Designing a nanobody against a Sulfurimonas RelE/ParE family toxin

The target is a RelE/ParE family toxin of a type II toxin-antitoxin system from Sulfurimonas sp., or possibly one domain of it: MQIIFKDSFSARLDEILDYISEDSVKEALSFNSQLYKKIKDIPLMPYKCRKSTHYNNDNIRDLIFKGYTIAYLVGHEHIVILGILKYRQTF

The starting binder is a nanobody (VHH), numbered sequentially along its chain: QVQLVESGGGLVQAGGSLRLSCAASGSFFVIIGMGWYRQAPGKQREVVATSLIGGRLLYADSVKGRFTISRDNDKNTVDLQMNNLKPEDTADYYCRAEVFSYGGELGDYWGQGTQVTVSS

Predicted structure:
Amino acid sequence: MQIIFKDSFSARLDEILDYISEDSVKEALSFNSQLYKKIKDIPLMPYKCRKSTHYNNDNIRDLIFKGYTIAYLVGHEHIVILGILKYRQTF
Amino acid sequence: QVQLVESGGGLVQAGGSLRLSCAASGSFFVIIGMGWYRQAPGKQREVVATSLIGGRLLYADSVKGRFTISRDNDKNTVDLQMNNLKPEDTADYYCRAEVFSYGGELGDYWGQGTQVTVSS
């Protein structure tokens, strides 16, 4: 099963990494590497993560990582990484 | 499988400049991070500069303002322009690439290294 990254995810992740790097570039790169290791494992159990709180679709799931929410879509032949948000309480 | 080939190292006097180049070749879907690390004798390997998947550039504080990283996604290269070099920049410089394959596997690849020596 192929993993596809939406541009919206990549751009937002880069902003997060830039923010972390203000304190430590090493920590930003460690965060990045660890996040991709978690994403790599999504196809093993695609529905393991909870249903997304931002979408009315059972095929969209939320991966929680270090206080961030990564929304992804479980497709037939693909996992699509839709975006990343810092954890927030209800708007 | 991905191969990284570095070039551009050498001996230079303090205040001088060098340009390092790294080319990635092989089979991959996307390079999610590509950049430069260095290791001086007796020290741990440290990040110098890296290009992130969305195009942002990160620099170690010790090189900010002196080094410029640039990435060519069409050629799968990352170059490091090193200006105003100092003796403390002396190290083996390594290219690193983090790569997702079409099968969804994550690879972490390193080049063989290129020596940079900065004399006083």

Every structure and binding outcome here comes from computation, and none from experiment.

1. Would swapping the starting design for the G104N variant improve predicted binding? Yes, by a large margin. Glycine 104, in the binder's CDR3, only grazes target K40. Asparagine hydrogen-bonds to target Q2 and the backbone of M1 and I3, and rests against Q2 and I3. Its amide can both donate and accept hydrogen bonds, which probably suits this exposed stretch of strand. Binder L58 also gains contact with target V25, and binder F100 with target I3. This variant becomes the incumbent, the best design so far.

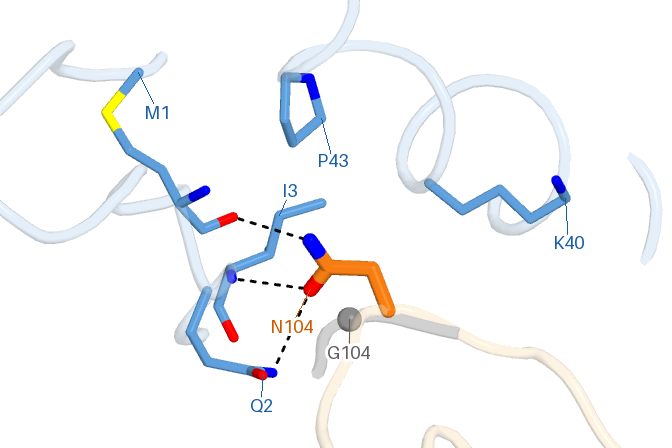
G104N near target M1, Q2, I3, K40 and P43, with the old side chain in gray, the new one in orange and target residues in blue. Throughout, dashed lines are the polar contacts of just the one model drawn; the text follows the consensus of the predictions, so the two can differ.

2. After I32V+G55N+Y102N, is the binder predicted to bind more or less avidly? Far less avidly. In CDR1, V32 still touches target Y36. In CDR2, N55 loses the backbone hydrogen bond that glycine makes to target D14, and in CDR3, N102 gives up tyrosine's faint contact with target Q2. Binder F29, V30 and L52 lose contact with target I4, F5 and D14 respectively, despite gains from binder L52 to target N32 and binder R56 to D14. The turn may need glycine's flexibility, but no single substitution can be blamed. All three are dropped.

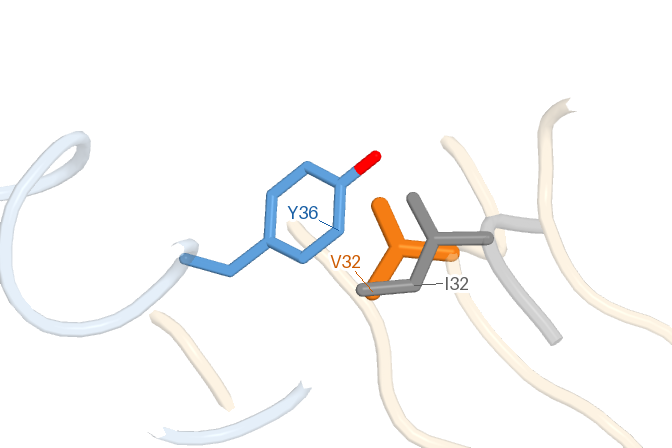
I32V beside target Y36.

3. Is the F29Y variant a stronger or weaker binder than the incumbent? Stronger, in the prediction. Phenylalanine 29 in CDR1 lies against target I4. Tyrosine keeps that contact, extends to target F5 and hydrogen-bonds to the F5 backbone. The likely advantage is a hydroxyl that can engage the strand while the aromatic ring stays in place. F29Y joins the incumbent.

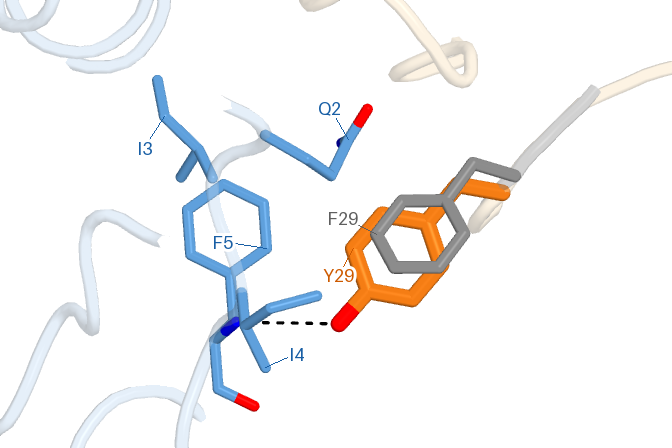
F29Y along target Q2, I3, I4 and F5.

4. How does I53F affect modelled binding? It leaves it essentially unchanged. Isoleucine 53 in CDR2 touches target S10, and phenylalanine reaches target F5 as well. Aromatic rings often pair well, but the added contact brings no clear benefit here, and I53 stays.

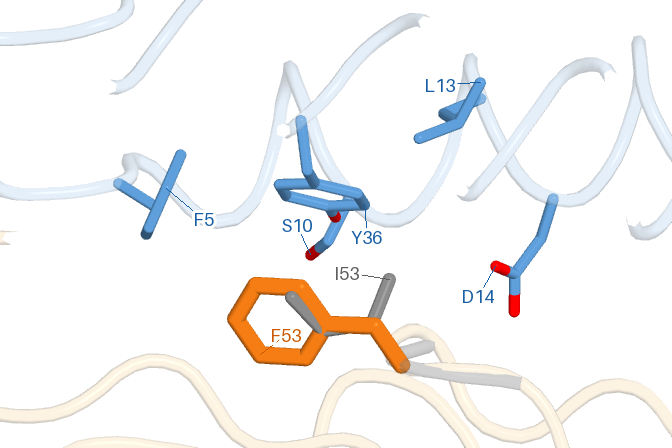
I53F among target F5, S10, L13, D14 and Y36.

5. Would trading the incumbent for the L52N variant improve the design? No, a large setback is predicted. Leucine 52 in CDR2 sits against D14 and L17 on a target helix. With asparagine, the binder cannot be placed reliably, so there are no new contacts to interpret. A shorter, polar side chain plausibly makes a poor partner for the greasy L17. The leucine is kept.

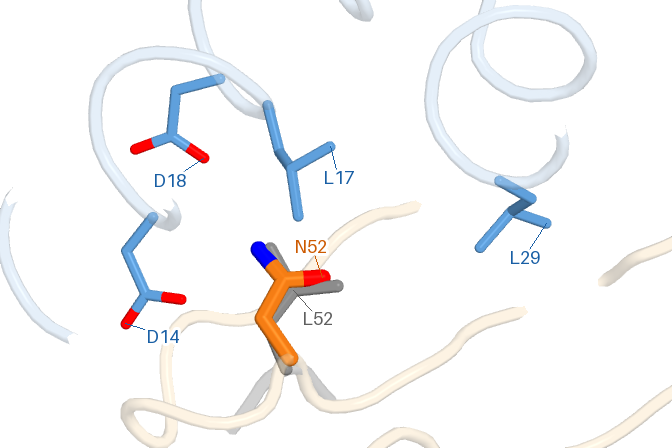
L52N near target D14, L17, D18 and L29.

6. With F100L, is the binder expected to hold the target more or less tightly? Less tightly, it seems. Phenylalanine 100 in CDR3 spans target I3, F5, Y36 and K40, bridging the strand and a helix, whereas leucine reaches only F5. Binder Y29 also shifts, leaving target I4 and F5 to touch Q2 and hydrogen-bond to the I3 backbone. The smaller side chain probably fills this space less well in the present design, and it is not carried forward.

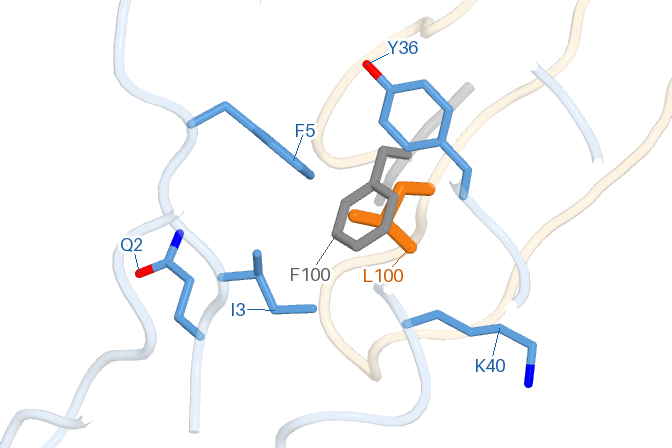
F100L among target Q2, I3, F5, Y36 and K40.

7. Is the L52Q variant predicted to be stronger or weaker than the incumbent? Weaker. Glutamine keeps leucine's contact with target L17 and adds a hydrogen bond to target N32, but lets go of D14. Binder R56, L58 and E98 also lose their links to target E15, V25 and S33 respectively. Glutamine does less harm than asparagine, perhaps because it is longer, yet both results suggest that this site prefers a nonpolar side chain. L52 remains.

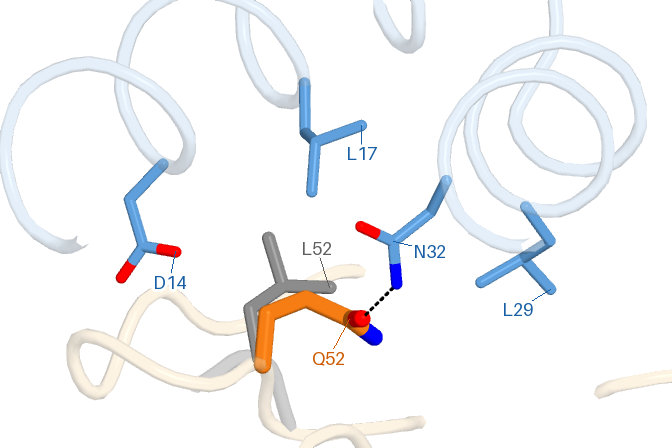
L52Q near target D14, L17, L29 and N32.

8. What does Y59E do to computed binding? Nothing appreciable. Tyrosine 59 in CDR2 only brushes target V25, and glutamate does the same. A position so peripheral can apparently exchange a ring for a negative charge at little cost. The incumbent keeps its tyrosine.

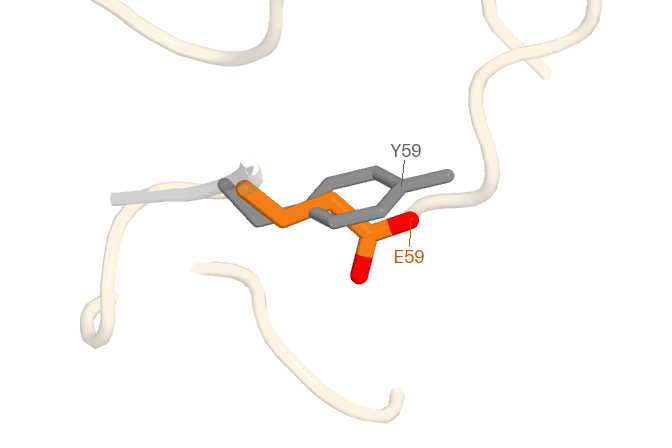
Y59E, with no target residue close enough to be drawn.

9. Would replacing the incumbent with the E98T variant help? No, it is predicted to be a lateral move. Glutamate 98 in CDR3 hydrogen-bonds to target S33, while the shorter threonine makes no lasting contact. Binder I53 meanwhile picks up target F5. Either the hydrogen bond is worth little, as is common where water can compete, or the new contact offsets its loss. E98 is retained.

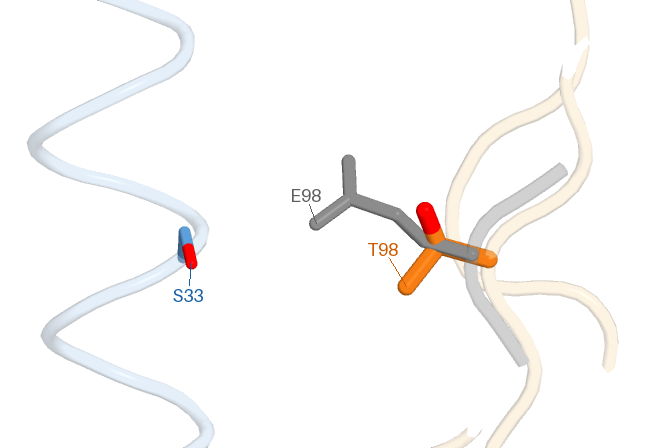
E98T near target S33.

10. After V30K, does the modelled binder bind more or less avidly? Apparently neither. Valine 30 in CDR1 rests against target F5, which lysine only skims. The valine's contact therefore seems dispensable, and the flexible lysine may simply turn its charge toward solvent. This step leaves the incumbent as it is.

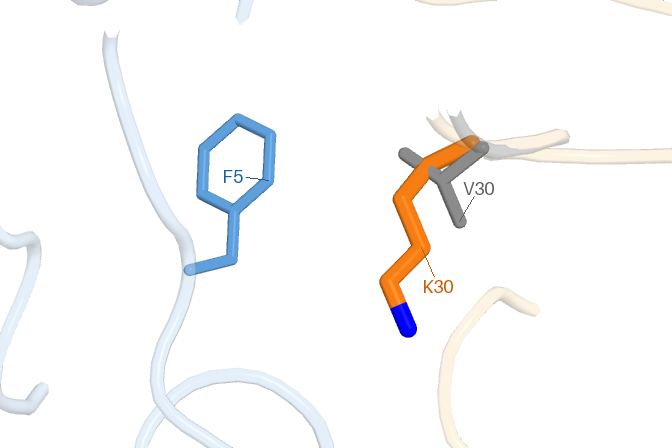
V30K beside target F5.

11. Is the I53F+R56L+F100L variant a stronger or weaker binder than the incumbent? It is predicted to be stronger. Arginine 56 in CDR2 touches target D14 and E15 and forms a salt bridge with D18. Leucine keeps the backbone hydrogen bond to D14, gives up the salt bridge and E15, and lies along D14, L17 and D18. Binder F53 contacts target F5 in place of S10, and binder L52 gains target L29. As in step 6, binder L100 reaches only F5, and Y29 moves to target Q2 and the I3 backbone. Since I53F alone is neutral and F100L alone is harmful, nonpolar contact between L56 and target L17 is a tempting explanation. However, R56L is never tested alone, and the substitutions may depend on one another. All three enter the incumbent.

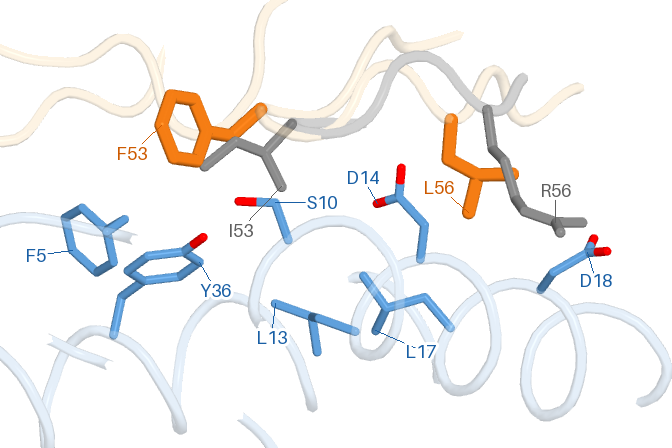
R56L and I53F near target F5, S10, L13, D14, L17, D18 and Y36.

12. How does predicted binding respond to L52W? It is severely impaired. In the incumbent, leucine 52 contacts target L29, but the tryptophan variant has no dependable modelled position on the target. The bulky ring is probably too large for the space between the target's helices. Together with the asparagine and glutamine results, this suggests that size matters here as well as nonpolar character. L52 stays.

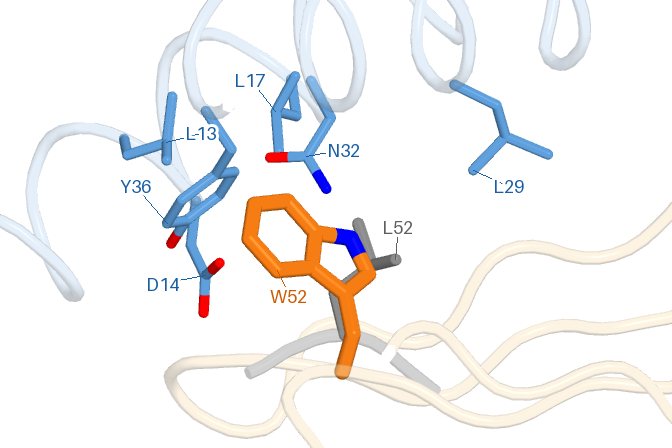
L52W laid onto the earlier design's pose, among target L13, D14, L17, L29, N32 and Y36.

13. Would the S101T variant be an improvement on the incumbent? No, the prediction is about level. Neither serine nor threonine at this CDR3 position keeps up any contact with the target, so the extra methyl group presumably has nothing to act on. The serine is kept.

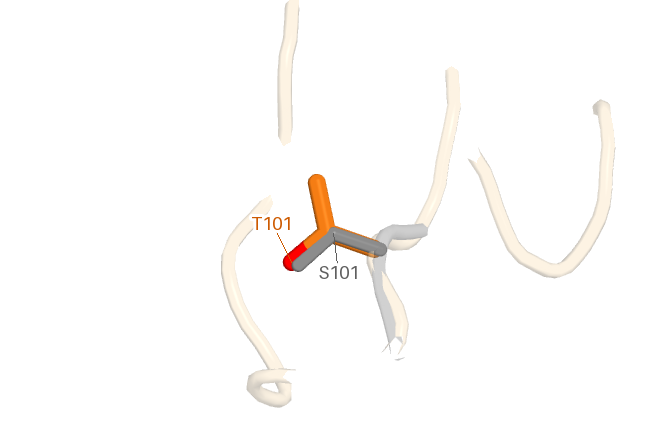
S101T, with no target residue near enough to be drawn.

14. Following L58A, is the binder expected to bind more or less avidly? Much less avidly. Leucine 58 in CDR2 covers target S21 and V25, and with alanine the arrangement of the complex becomes too uncertain to read. A lone methyl group probably cannot reach this patch, which suggests that the leucine is an anchor. It remains in the incumbent.

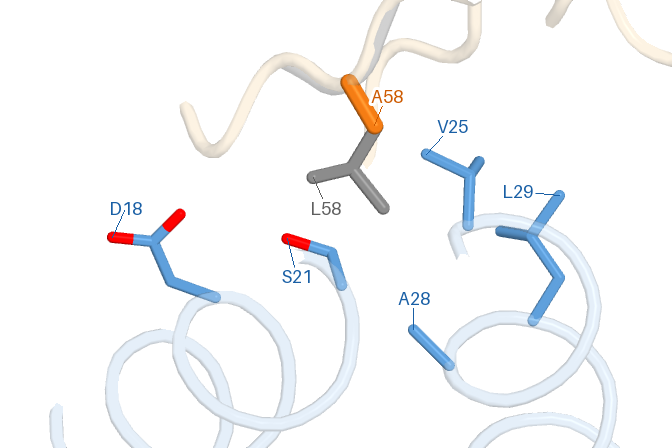
L58A laid onto the earlier design's pose, near target D18, S21, V25, A28 and L29.

15. Does the L100K variant come out stronger or weaker than the incumbent? Weaker, as modelled. Leucine 100 touches only target F5, while lysine touches both I3 and F5 and hydrogen-bonds to the I3 backbone. Binder N104 also bonds to that backbone, and binder Y29 trades target Q2 and its own I3 bond for contact with I4. The contacts alone do not explain the decline. One possibility is the cost of placing a positive charge in a largely nonpolar site near target K40. L100 is retained.

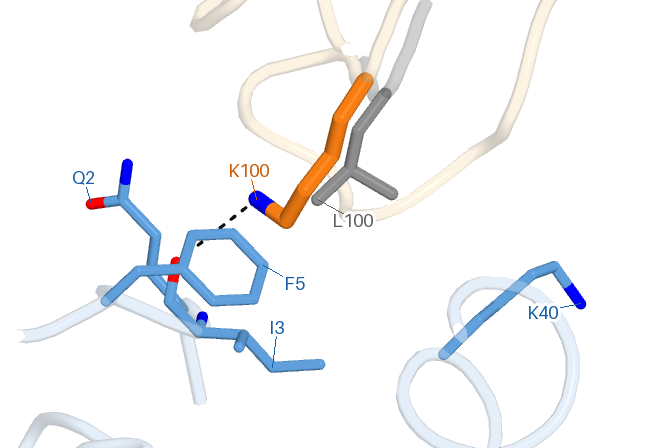
L100K among target Q2, I3, F5 and K40.

16. What is the predicted effect of Y29F+L58A+E98Q? Binding is badly impaired. In the incumbent, binder Y29 touches target Q2 and bonds to the I3 backbone, L58 covers target S21 and V25, and E98 bonds to target S33. The variant yields no trustworthy complex in which to follow these contacts. L58A alone does similar damage in step 14 and could account for the result, so little can be learned about the other two substitutions. None is adopted.

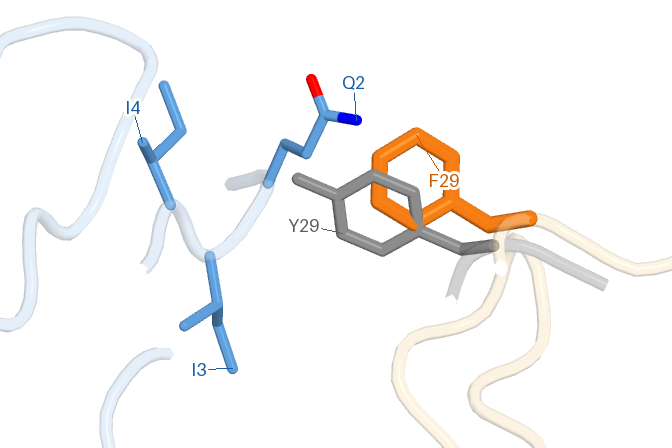
Y29F laid onto the earlier design's pose, beside target Q2, I3 and I4.

The best design overall is the one from step 11, carrying F29Y+I53F+R56L+F100L+G104N. It is predicted to bind far better than the start, and its interface is modelled with confidence: QVQLVESGGGLVQAGGSLRLSCAASGSFYVIIGMGWYRQAPGKQREVVATSLFGGLLLYADSVKGRFTISRDNDKNTVDLQMNNLKPEDTADYYCRAEVLSYGNELGDYWGQGTQVTVSS

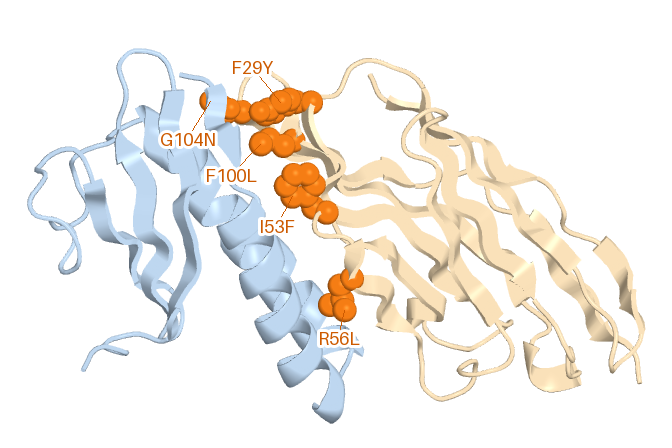
The final complex, with the target in pale blue, the binder in pale orange and the side chains that differ from the start as orange spheres.

What does this target want from a binder? Along its N-terminal strand, the predictions favor side chains that can hydrogen-bond to the backbone: asparagine at binder position 104, engaging target M1 and I3, and tyrosine at 29, engaging Q2 and I3. Target F5 is met by nonpolar side chains at binder 53 and 100. At 100, leucine is favored over lysine, but it succeeds in place of phenylalanine only when accompanied by I53F+R56L.

On the target's helices, the predictions favor medium-sized nonpolar side chains, above all binder L52 against target L29 and binder L58 against S21 and V25. The best design also lays L56 along target D14, L17 and D18, managing without a salt bridge, and keeps backbone hydrogen bonds from G55 and L56 to D14. Binder V47 and T50 meet target L29, and binder I32 and L106 meet Y36, though none of these is tested alone.

Binder positions 30, 59, 98 and 101 tolerate the substitutions tried without a predicted gain. The changes to avoid are a polar amide or a very bulky ring at 52, a truncated side chain at 58, lysine at 100 and the combination I32V+G55N+Y102N. An extra contact or hydrogen bond does not by itself promise better predicted binding, because the side chain must also suit the size and polarity of its site.